Client: My target is the fungal protein CipC: MGWFSGTSDMILIVLPSCILETDVALPDDSAEAKAYNEWDQAPHKAELSHELIAGAAAFEAAKAWEKHQEKEGKPENHALAKEIIAGLAGAAVDRLVETKGLDYLDREKAKHHAKERLEEQLASEY

My starting design is a nanobody, with both chains numbered sequentially: QVQLVESGGGLVQAGGSLRLSCAASGFTDGFTVMHWYRQAPGKEREWVAAIISPTDSTHYADSVKGRFTISRDNAKNTVYLQMNSLKPEDTAVYYCNVRKYGGDLDLYDYWGQGTQVTVSA

In silico complex, binder last:
Amino acid sequence: MGWFSGTSDMILIVLPSCILETDVALPDDSAEAKAYNEWDQAPHKAELSHELIAGAAAFEAAKAWEKHQEKEGKPENHALAKEIIAGLAGAAVDRLVETKGLDYLDREKAKHHAKERLEEQLASEY
Amino acid sequence: QVQLVESGGGLVQAGGSLRLSCAASGFTDGFTVMHWYRQAPGKEREWVAAIISPTDSTHYADSVKGRFTISRDNAKNTVYLQMNSLKPEDTAVYYCNVRKYGGDLDLYDYWGQGTQVTVSA
């Protein structure tokens, strides 16, 4: 999917009006995308840091956020948007932790860091 | 299957108060944002207020701050809008909206049928 779709996605051409400065975009070469790939390749119960999980969760939550905005539009104000993105970040951390059996992980620290990464990106939308 | 039913609308004189209710059925709690929207005749639907489960954090449009209060009762899955100091400009159909974020990070969006609020001068 990703290796082949990369070129096809570039064909979403003529998007001069679609500068995505107004969404929470994390590029495929971002630290968050790399963290997600490392999580994805990790074995069950691997020893992963909360920083790696925070990056991976931020990547997944950013994709979910973009998908939701395409469907329902931006939240009504910045403070509300911050709380929604924090909830998505938390859900993403829980999903990543559960999928790899990372019971030892400090979830709250990972959630805090994931939220911070996403809020930085969110500021460009308001 | 989620259903939202608003009630409590009606006719009231300016300066009066109303309390709207939105009873939700068919879903469990989780990360959820519950909203009130309103639409006056000939105008676009506008956001009024939001409350977040489970934090109970609240947010308001500037036009209603200090006059309206959103709240909820978790045991009853009901969201309320207390509207005080009503003005004719508050005349609209008021809609309840629930946006639920699943564990798969998908968004589920539900709307009520609306309840009429009319504020006479």

How does it sit?

Consultant: All structures and outcomes here are computed predictions, plausible but untested. The nanobody lies against a mostly helical surface. Its CDR1 residues Phe31 and Val33 cover target Ile84, while framework Trp47 and CDR2's Ala50, Ile52 and His59 surround target Leu80. CDR3 reaches across the target's Glu60 to Glu72 stretch and onto its nonpolar Leu88, Ala91 and Ala92.

Client: CDR3's Asp109 rests against target Glu72, a like charge. Give me a call on D109H: keep, cut, or indifferent?

Consultant: Indifferent; predicted binding is flat. His109 hydrogen-bonds to Glu72, and binder Arg99 gains salt bridges to target Glu72 and Glu76. These polar pairings may only repay the cost of displacing water.

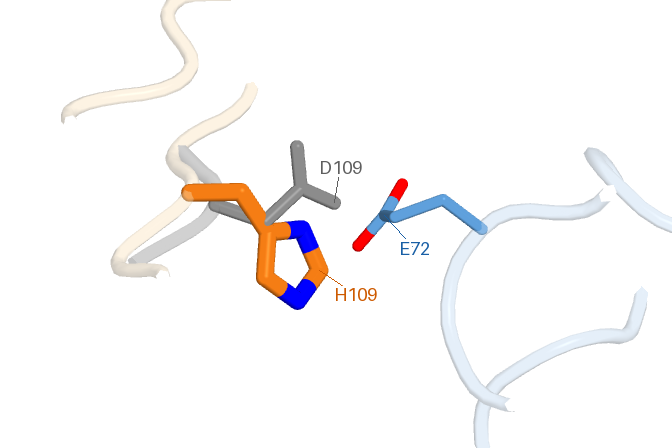
D109H beside target Glu72, with the old side chain overlaid in gray, the new one in orange and the target in blue. Throughout, dashed lines are the polar contacts of just the one model drawn; the description keeps to bonds found in a majority of the models.

Client: CDR3's Tyr101 lies against target His68, Ile84 and Leu88. Describe the binding consequence of Y101H.

Consultant: Decline, as modelled. His101 touches target Leu88 and Ala91 but leaves His68 and Ile84. A smaller, more polar ring probably covers this patch less well.

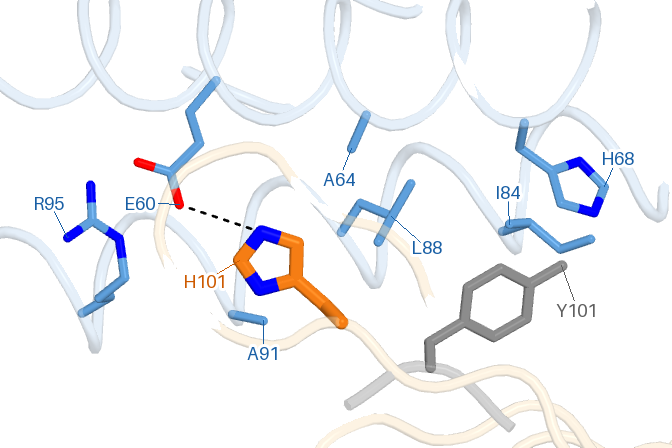
Y101H among target His68, Ile84, Leu88 and Ala91.

Client: Back to binder Asp109, beside target Glu72. What is the net effect on binding of D109S?

Consultant: No net effect is predicted. Ser109 hydrogen-bonds to Glu72, which also pairs with binder Arg99, but binder Asp106 loses its salt bridge to target Lys67. The changes may cancel.

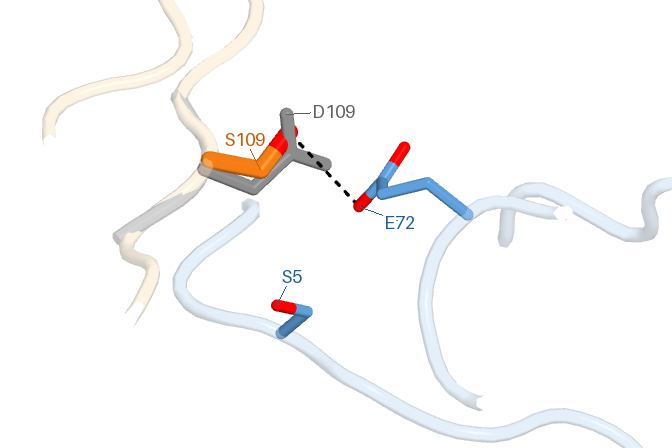
D109S overlaid near target Ser5 and Glu72.

Client: CDR3's Leu105 touches target Glu60, Ala64, Ala91 and Ala92, and its backbone hydrogen-bonds to His68. Is L105I an improvement or a regression over the running best?

Consultant: A predicted regression. The nanobody shifts, and Ile105 touches only target Lys63. Isoleucine is just as greasy, but it branches next to the backbone, which may spoil the fit.

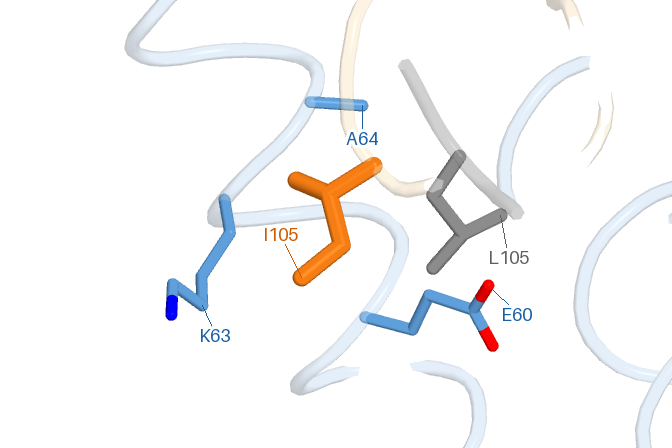
L105I overlaid near target Glu60, Lys63 and Ala64.

Client: CDR2's Ser57 hydrogen-bonds to target Glu83, and CDR3's Gly103 grazes target Arg95. Keep, cut, or indifferent on S57Y with G103A?

Consultant: Cut; computed binding worsens. Tyr57 leans on target Leu80 and Glu83 without the hydrogen bond, while Ala103 still only grazes Arg95. The lost bond or glycine's lost flexibility could be responsible.

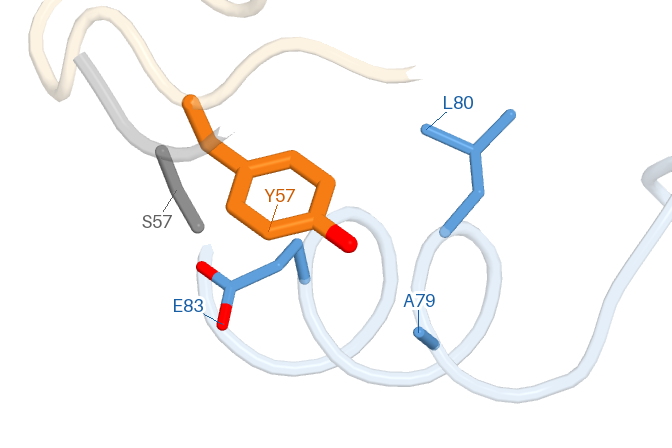
S57Y beside target Ala79, Leu80 and Glu83.

Client: In CDR2, Ile52 contacts target Leu80 and Glu83, and His59 contacts target Ala79 and Leu80. A verdict on I52K with H59E?

Consultant: Decline, and a steep one in the prediction. No reliable bound arrangement emerges, so there are no contacts to read. I suspect that charges sit badly around nonpolar Leu80, though neither mutation can be singled out.

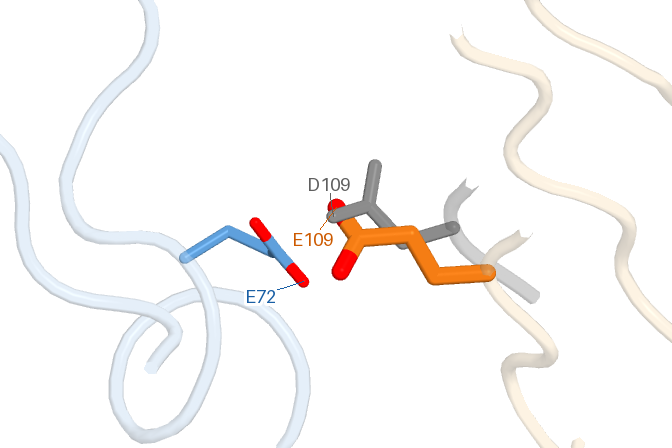
D109E near target Glu72.

Client: The order matters, so let me place one variant just ahead of that pair. Binder Asp109 sits against target Glu72. What is the net effect of D109E?

Consultant: No net effect is expected. Glu109 keeps the like charge near Glu72 without resting on it. Keeping or removing this acid seems to matter little. Neither D109E nor the I52K and H59E pair that follows it is carried forward.

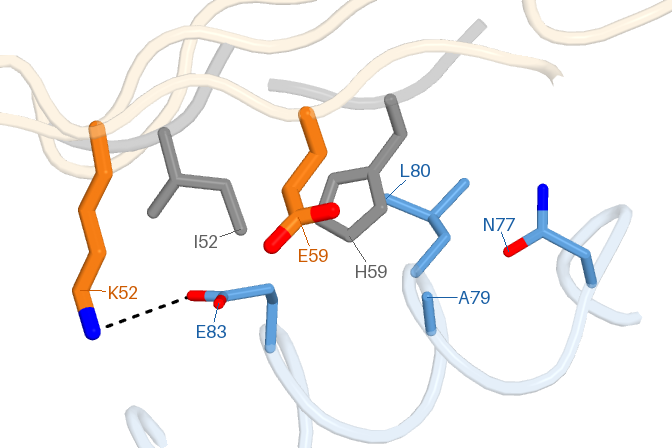
I52K and H59E with target Asn77, Ala79, Leu80 and Glu83.

Client: CDR1's Phe31 covers target Ile84 and Gly87. Is F31L an improvement or a regression?

Consultant: Neither; it is predicted to perform on par. Leu31 covers target Gly87 and Leu88, so another hydrophobic side chain can apparently stand in for the ring.

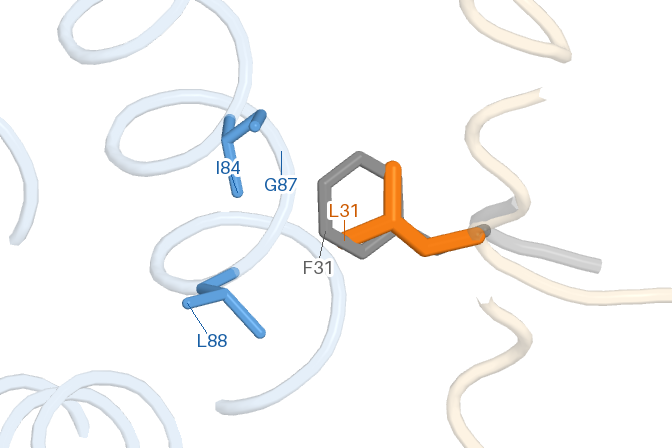
F31L overlaid near target Ile84, Gly87 and Leu88.

Client: Binder Tyr101 again, against target His68, Ile84 and Leu88. Your call on Y101F?

Consultant: Cut; predicted binding worsens. Phe101 keeps His68 and Leu88 but loses Ile84, and binder Leu105 loses its backbone bond to His68. Since histidine also falls short, the site seems to favor both tyrosine's large ring and its hydroxyl.

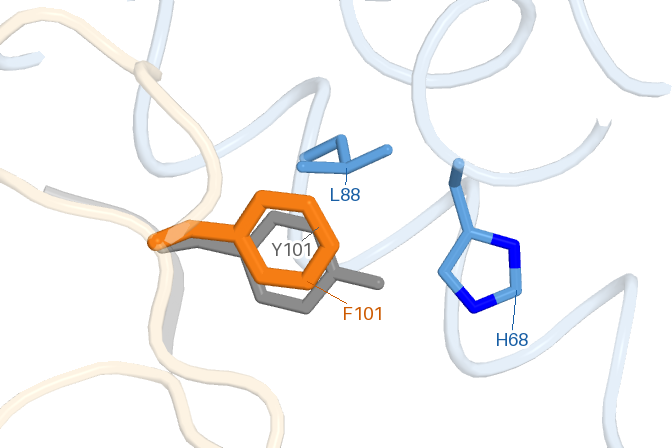
Y101F overlaid near target His68 and Leu88.

Client: The next variant pairs Y101F with I52R, replacing the isoleucine on target Leu80 and Glu83. In a word?

Consultant: Decline, predicted to be severe, with no dependable placement on the target. Y101F alone costs less, which implicates Arg52, perhaps because it brings charge against Leu80.

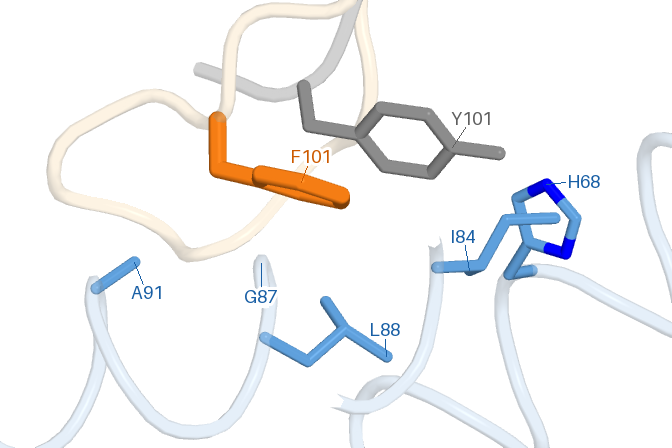
Y101F among target His68, Ile84, Gly87, Leu88 and Ala91.

Client: CDR1's His35 brushes target Leu80, and CDR3's Asp106 forms a salt bridge with target Lys67. What is the net effect of H35M with D106E?

Consultant: None, as computed. Met35 remains marginal, and Glu106 finds no lasting partner. The salt bridge may be worth little, or its loss may be offset. The starting design is still the running best.

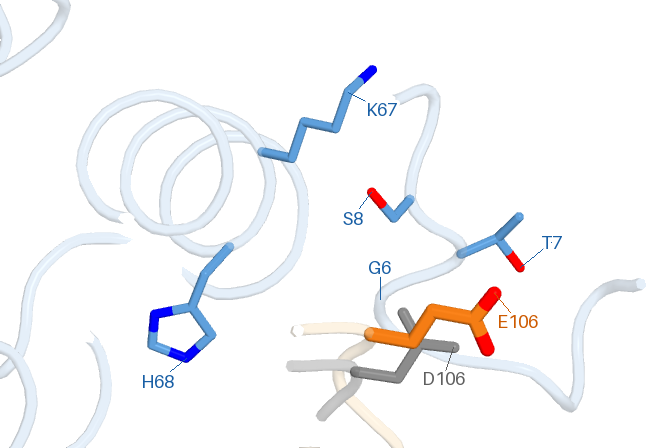
D106E near target Gly6, Thr7, Ser8, Lys67 and His68.

Client: CDR3's Arg99 has no consistent contact with the target. Is R99L an improvement or a regression?

Consultant: A predicted improvement, and it becomes the running best. Leu99 settles against target His68 and Ile84, and the pose shifts. Binder Tyr101 leaves His68, hydrogen-bonds to target Glu60 and meets Ala91 and Ala92. A compact nonpolar residue probably suits this spot better than a long charged one, letting CDR3 reseat.

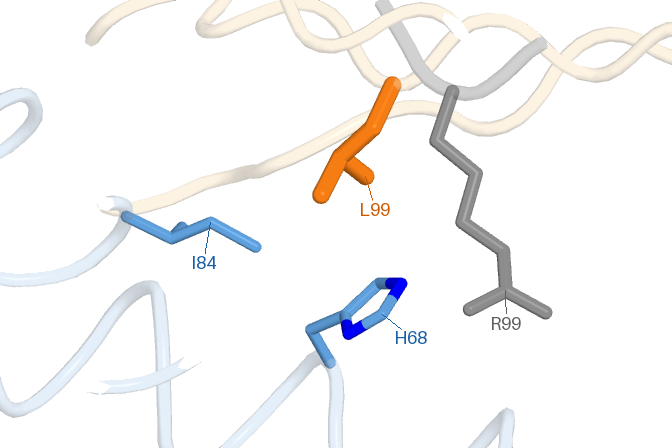
R99L beside target His68 and Ile84.

Client: Binder Phe31 now covers target Ile84, Gly87 and Leu88, while Leu99 meets His68 and Ile84. Keep, cut, or indifferent on F31R with L99R?

Consultant: Cut; predicted binding worsens sharply, and no trustworthy complex appears. The starting design docks with Arg99, so reverting is unlikely to explain everything. Arg31 probably adds an unwelcome charge over a hydrophobic surface.

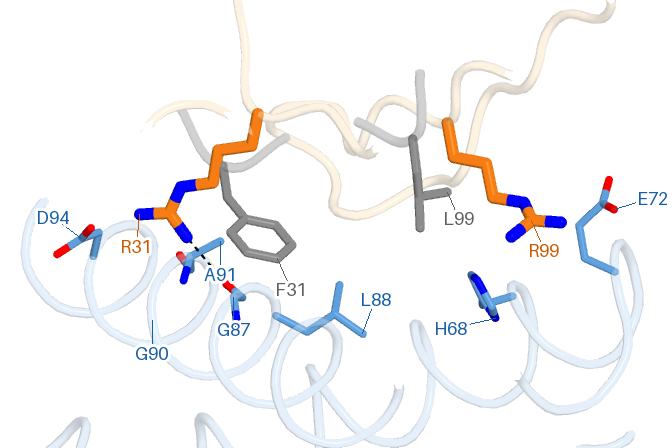
F31R and L99R with target His68, Glu72, Gly87 and Leu88.

Client: A verdict on L99P, replacing that same binder leucine on target His68 and Ile84?

Consultant: Decline, a large one by prediction, with the docking left uncertain. Proline restricts the backbone and lacks an amide hydrogen, so it may distort the base of CDR3.

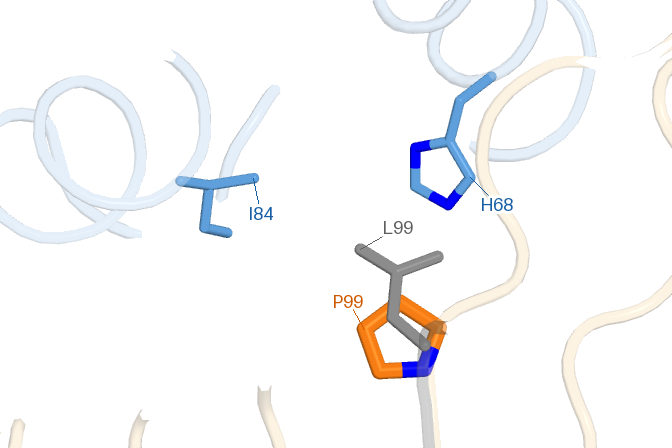
L99P laid onto the earlier pose, with target His68 and Ile84.

Client: CDR3's Asp104 only skims target Glu60 and Arg95. What is the net effect of D104W?

Consultant: No net effect is predicted. Trp104 reaches target Trp39, and the backbones of binder residues 104 and 105 hydrogen-bond to Glu60. The contacts don't explain why this brings no gain, and Asp104 stays.

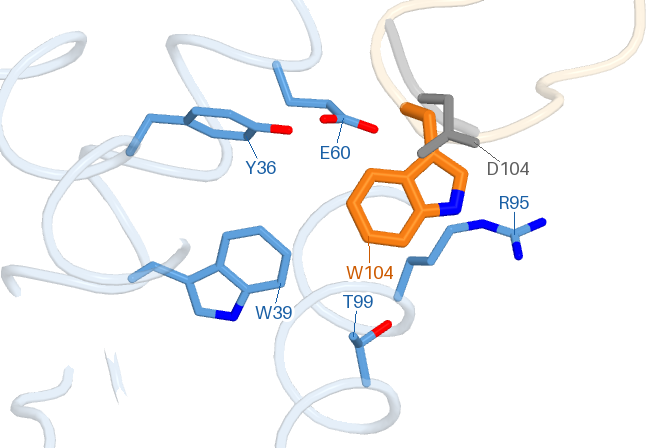
D104W among target Tyr36, Trp39, Glu60 and Arg95.

Client: Binder Leu105 now touches target Tyr36, Glu60 and Lys63, with a backbone bond to Lys67. Binder Asp109 hydrogen-bonds to target His68 and sits against Glu72. Is L105M with D109S an improvement or a regression?

Consultant: An improvement in predicted binding, so both join R99L in the running best. Met105 keeps leucine's contacts, adding target Phe59 and a backbone bond to Glu60. Ser109 hydrogen-bonds to Glu72, and binder Tyr101 gains a bond to target Arg95. Flexible, unbranched methionine plausibly fits further in. D109S alone is neutral, but that is in the earlier pose, so it may contribute here.

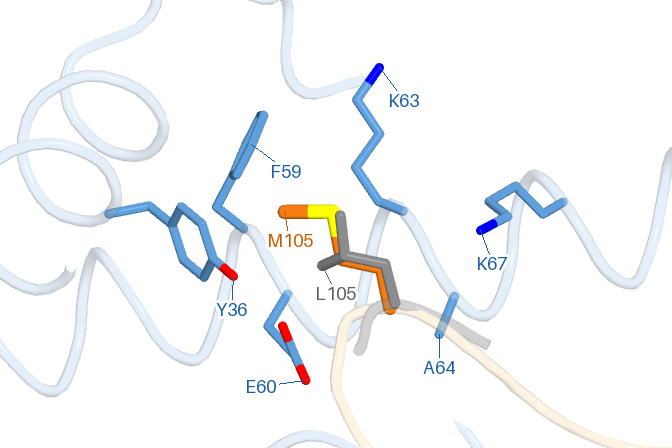
L105M among target Tyr36, Phe59, Glu60, Lys63 and Lys67.

Client: Binder Gly103 lightly touches target Glu60 and Arg95. Your call on G103V?

Consultant: Cut; modelled binding worsens. Val103 only grazes Arg95, and its neighbors suffer: Tyr101 loses its bond to Arg95, Asp104 its backbone bond to Glu60, and Met105 its contact with target Phe59. The loop probably needs glycine's small size or flexibility, which also fits the variant containing G103A.

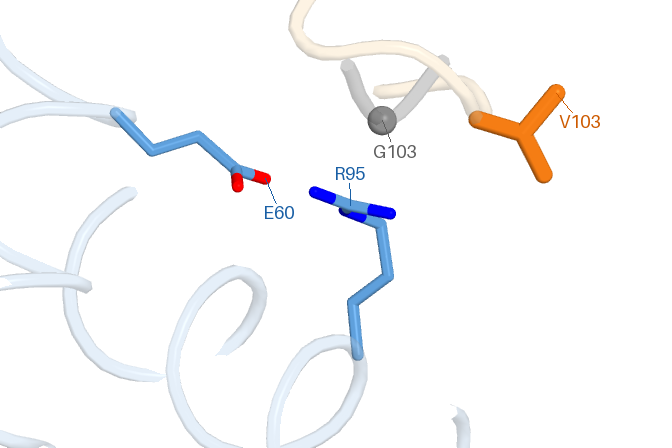
G103V near target Glu60 and Arg95.

Client: CDR2's Thr55 just reaches target Glu83. The binding consequence of T55A?

Consultant: None, as predicted. Ala55 is equally peripheral, so there is probably little to lose or gain. Thr55 stays.

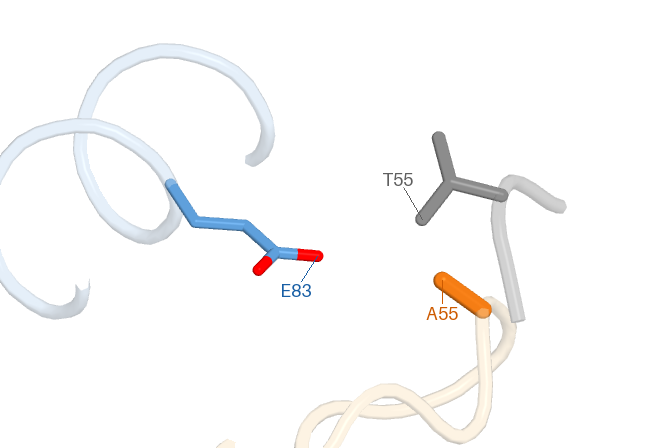
T55A near target Glu83.

Client: Which design is best overall?

Consultant: The one carrying R99L, L105M and D109S, predicted with a confident interface to bind far better than the start: QVQLVESGGGLVQAGGSLRLSCAASGFTDGFTVMHWYRQAPGKEREWVAAIISPTDSTHYADSVKGRFTISRDNAKNTVYLQMNSLKPEDTAVYYCNVLKYGGDMDLYSYWGQGTQVTVSA

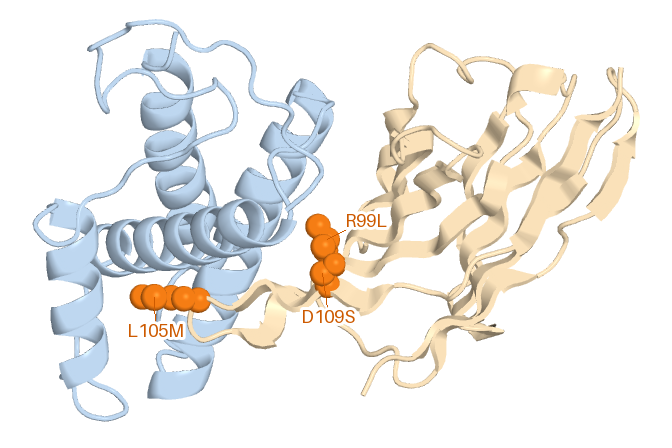
The final complex, with the target pale blue, the binder pale orange and the changed side chains as orange spheres.

Client: So what does this target want from a binder?

Consultant: The predictions favor largely nonpolar cover for its helices: binder Trp47, Ala50, Ile52 and His59 around target Leu80, phenylalanine or leucine at binder 31 near target Gly87, and binder Leu99 and Leu107 against target His68. In CDR3 they also favor glycine at 103, tyrosine at 101 to link target Glu60 and Arg95, and Met105 by target Tyr36 and Phe59, together with Ser109. Binder Ser57 and His59 supply hydrogen bonds to target Glu83.

They disfavor isoleucine at binder 105, proline at 99, bulk at 103 and the variants that bring charge to 31, 52, 59 or 99. Extra contacts at the edges, as at binder 104 or 109, bring no predicted gain by themselves.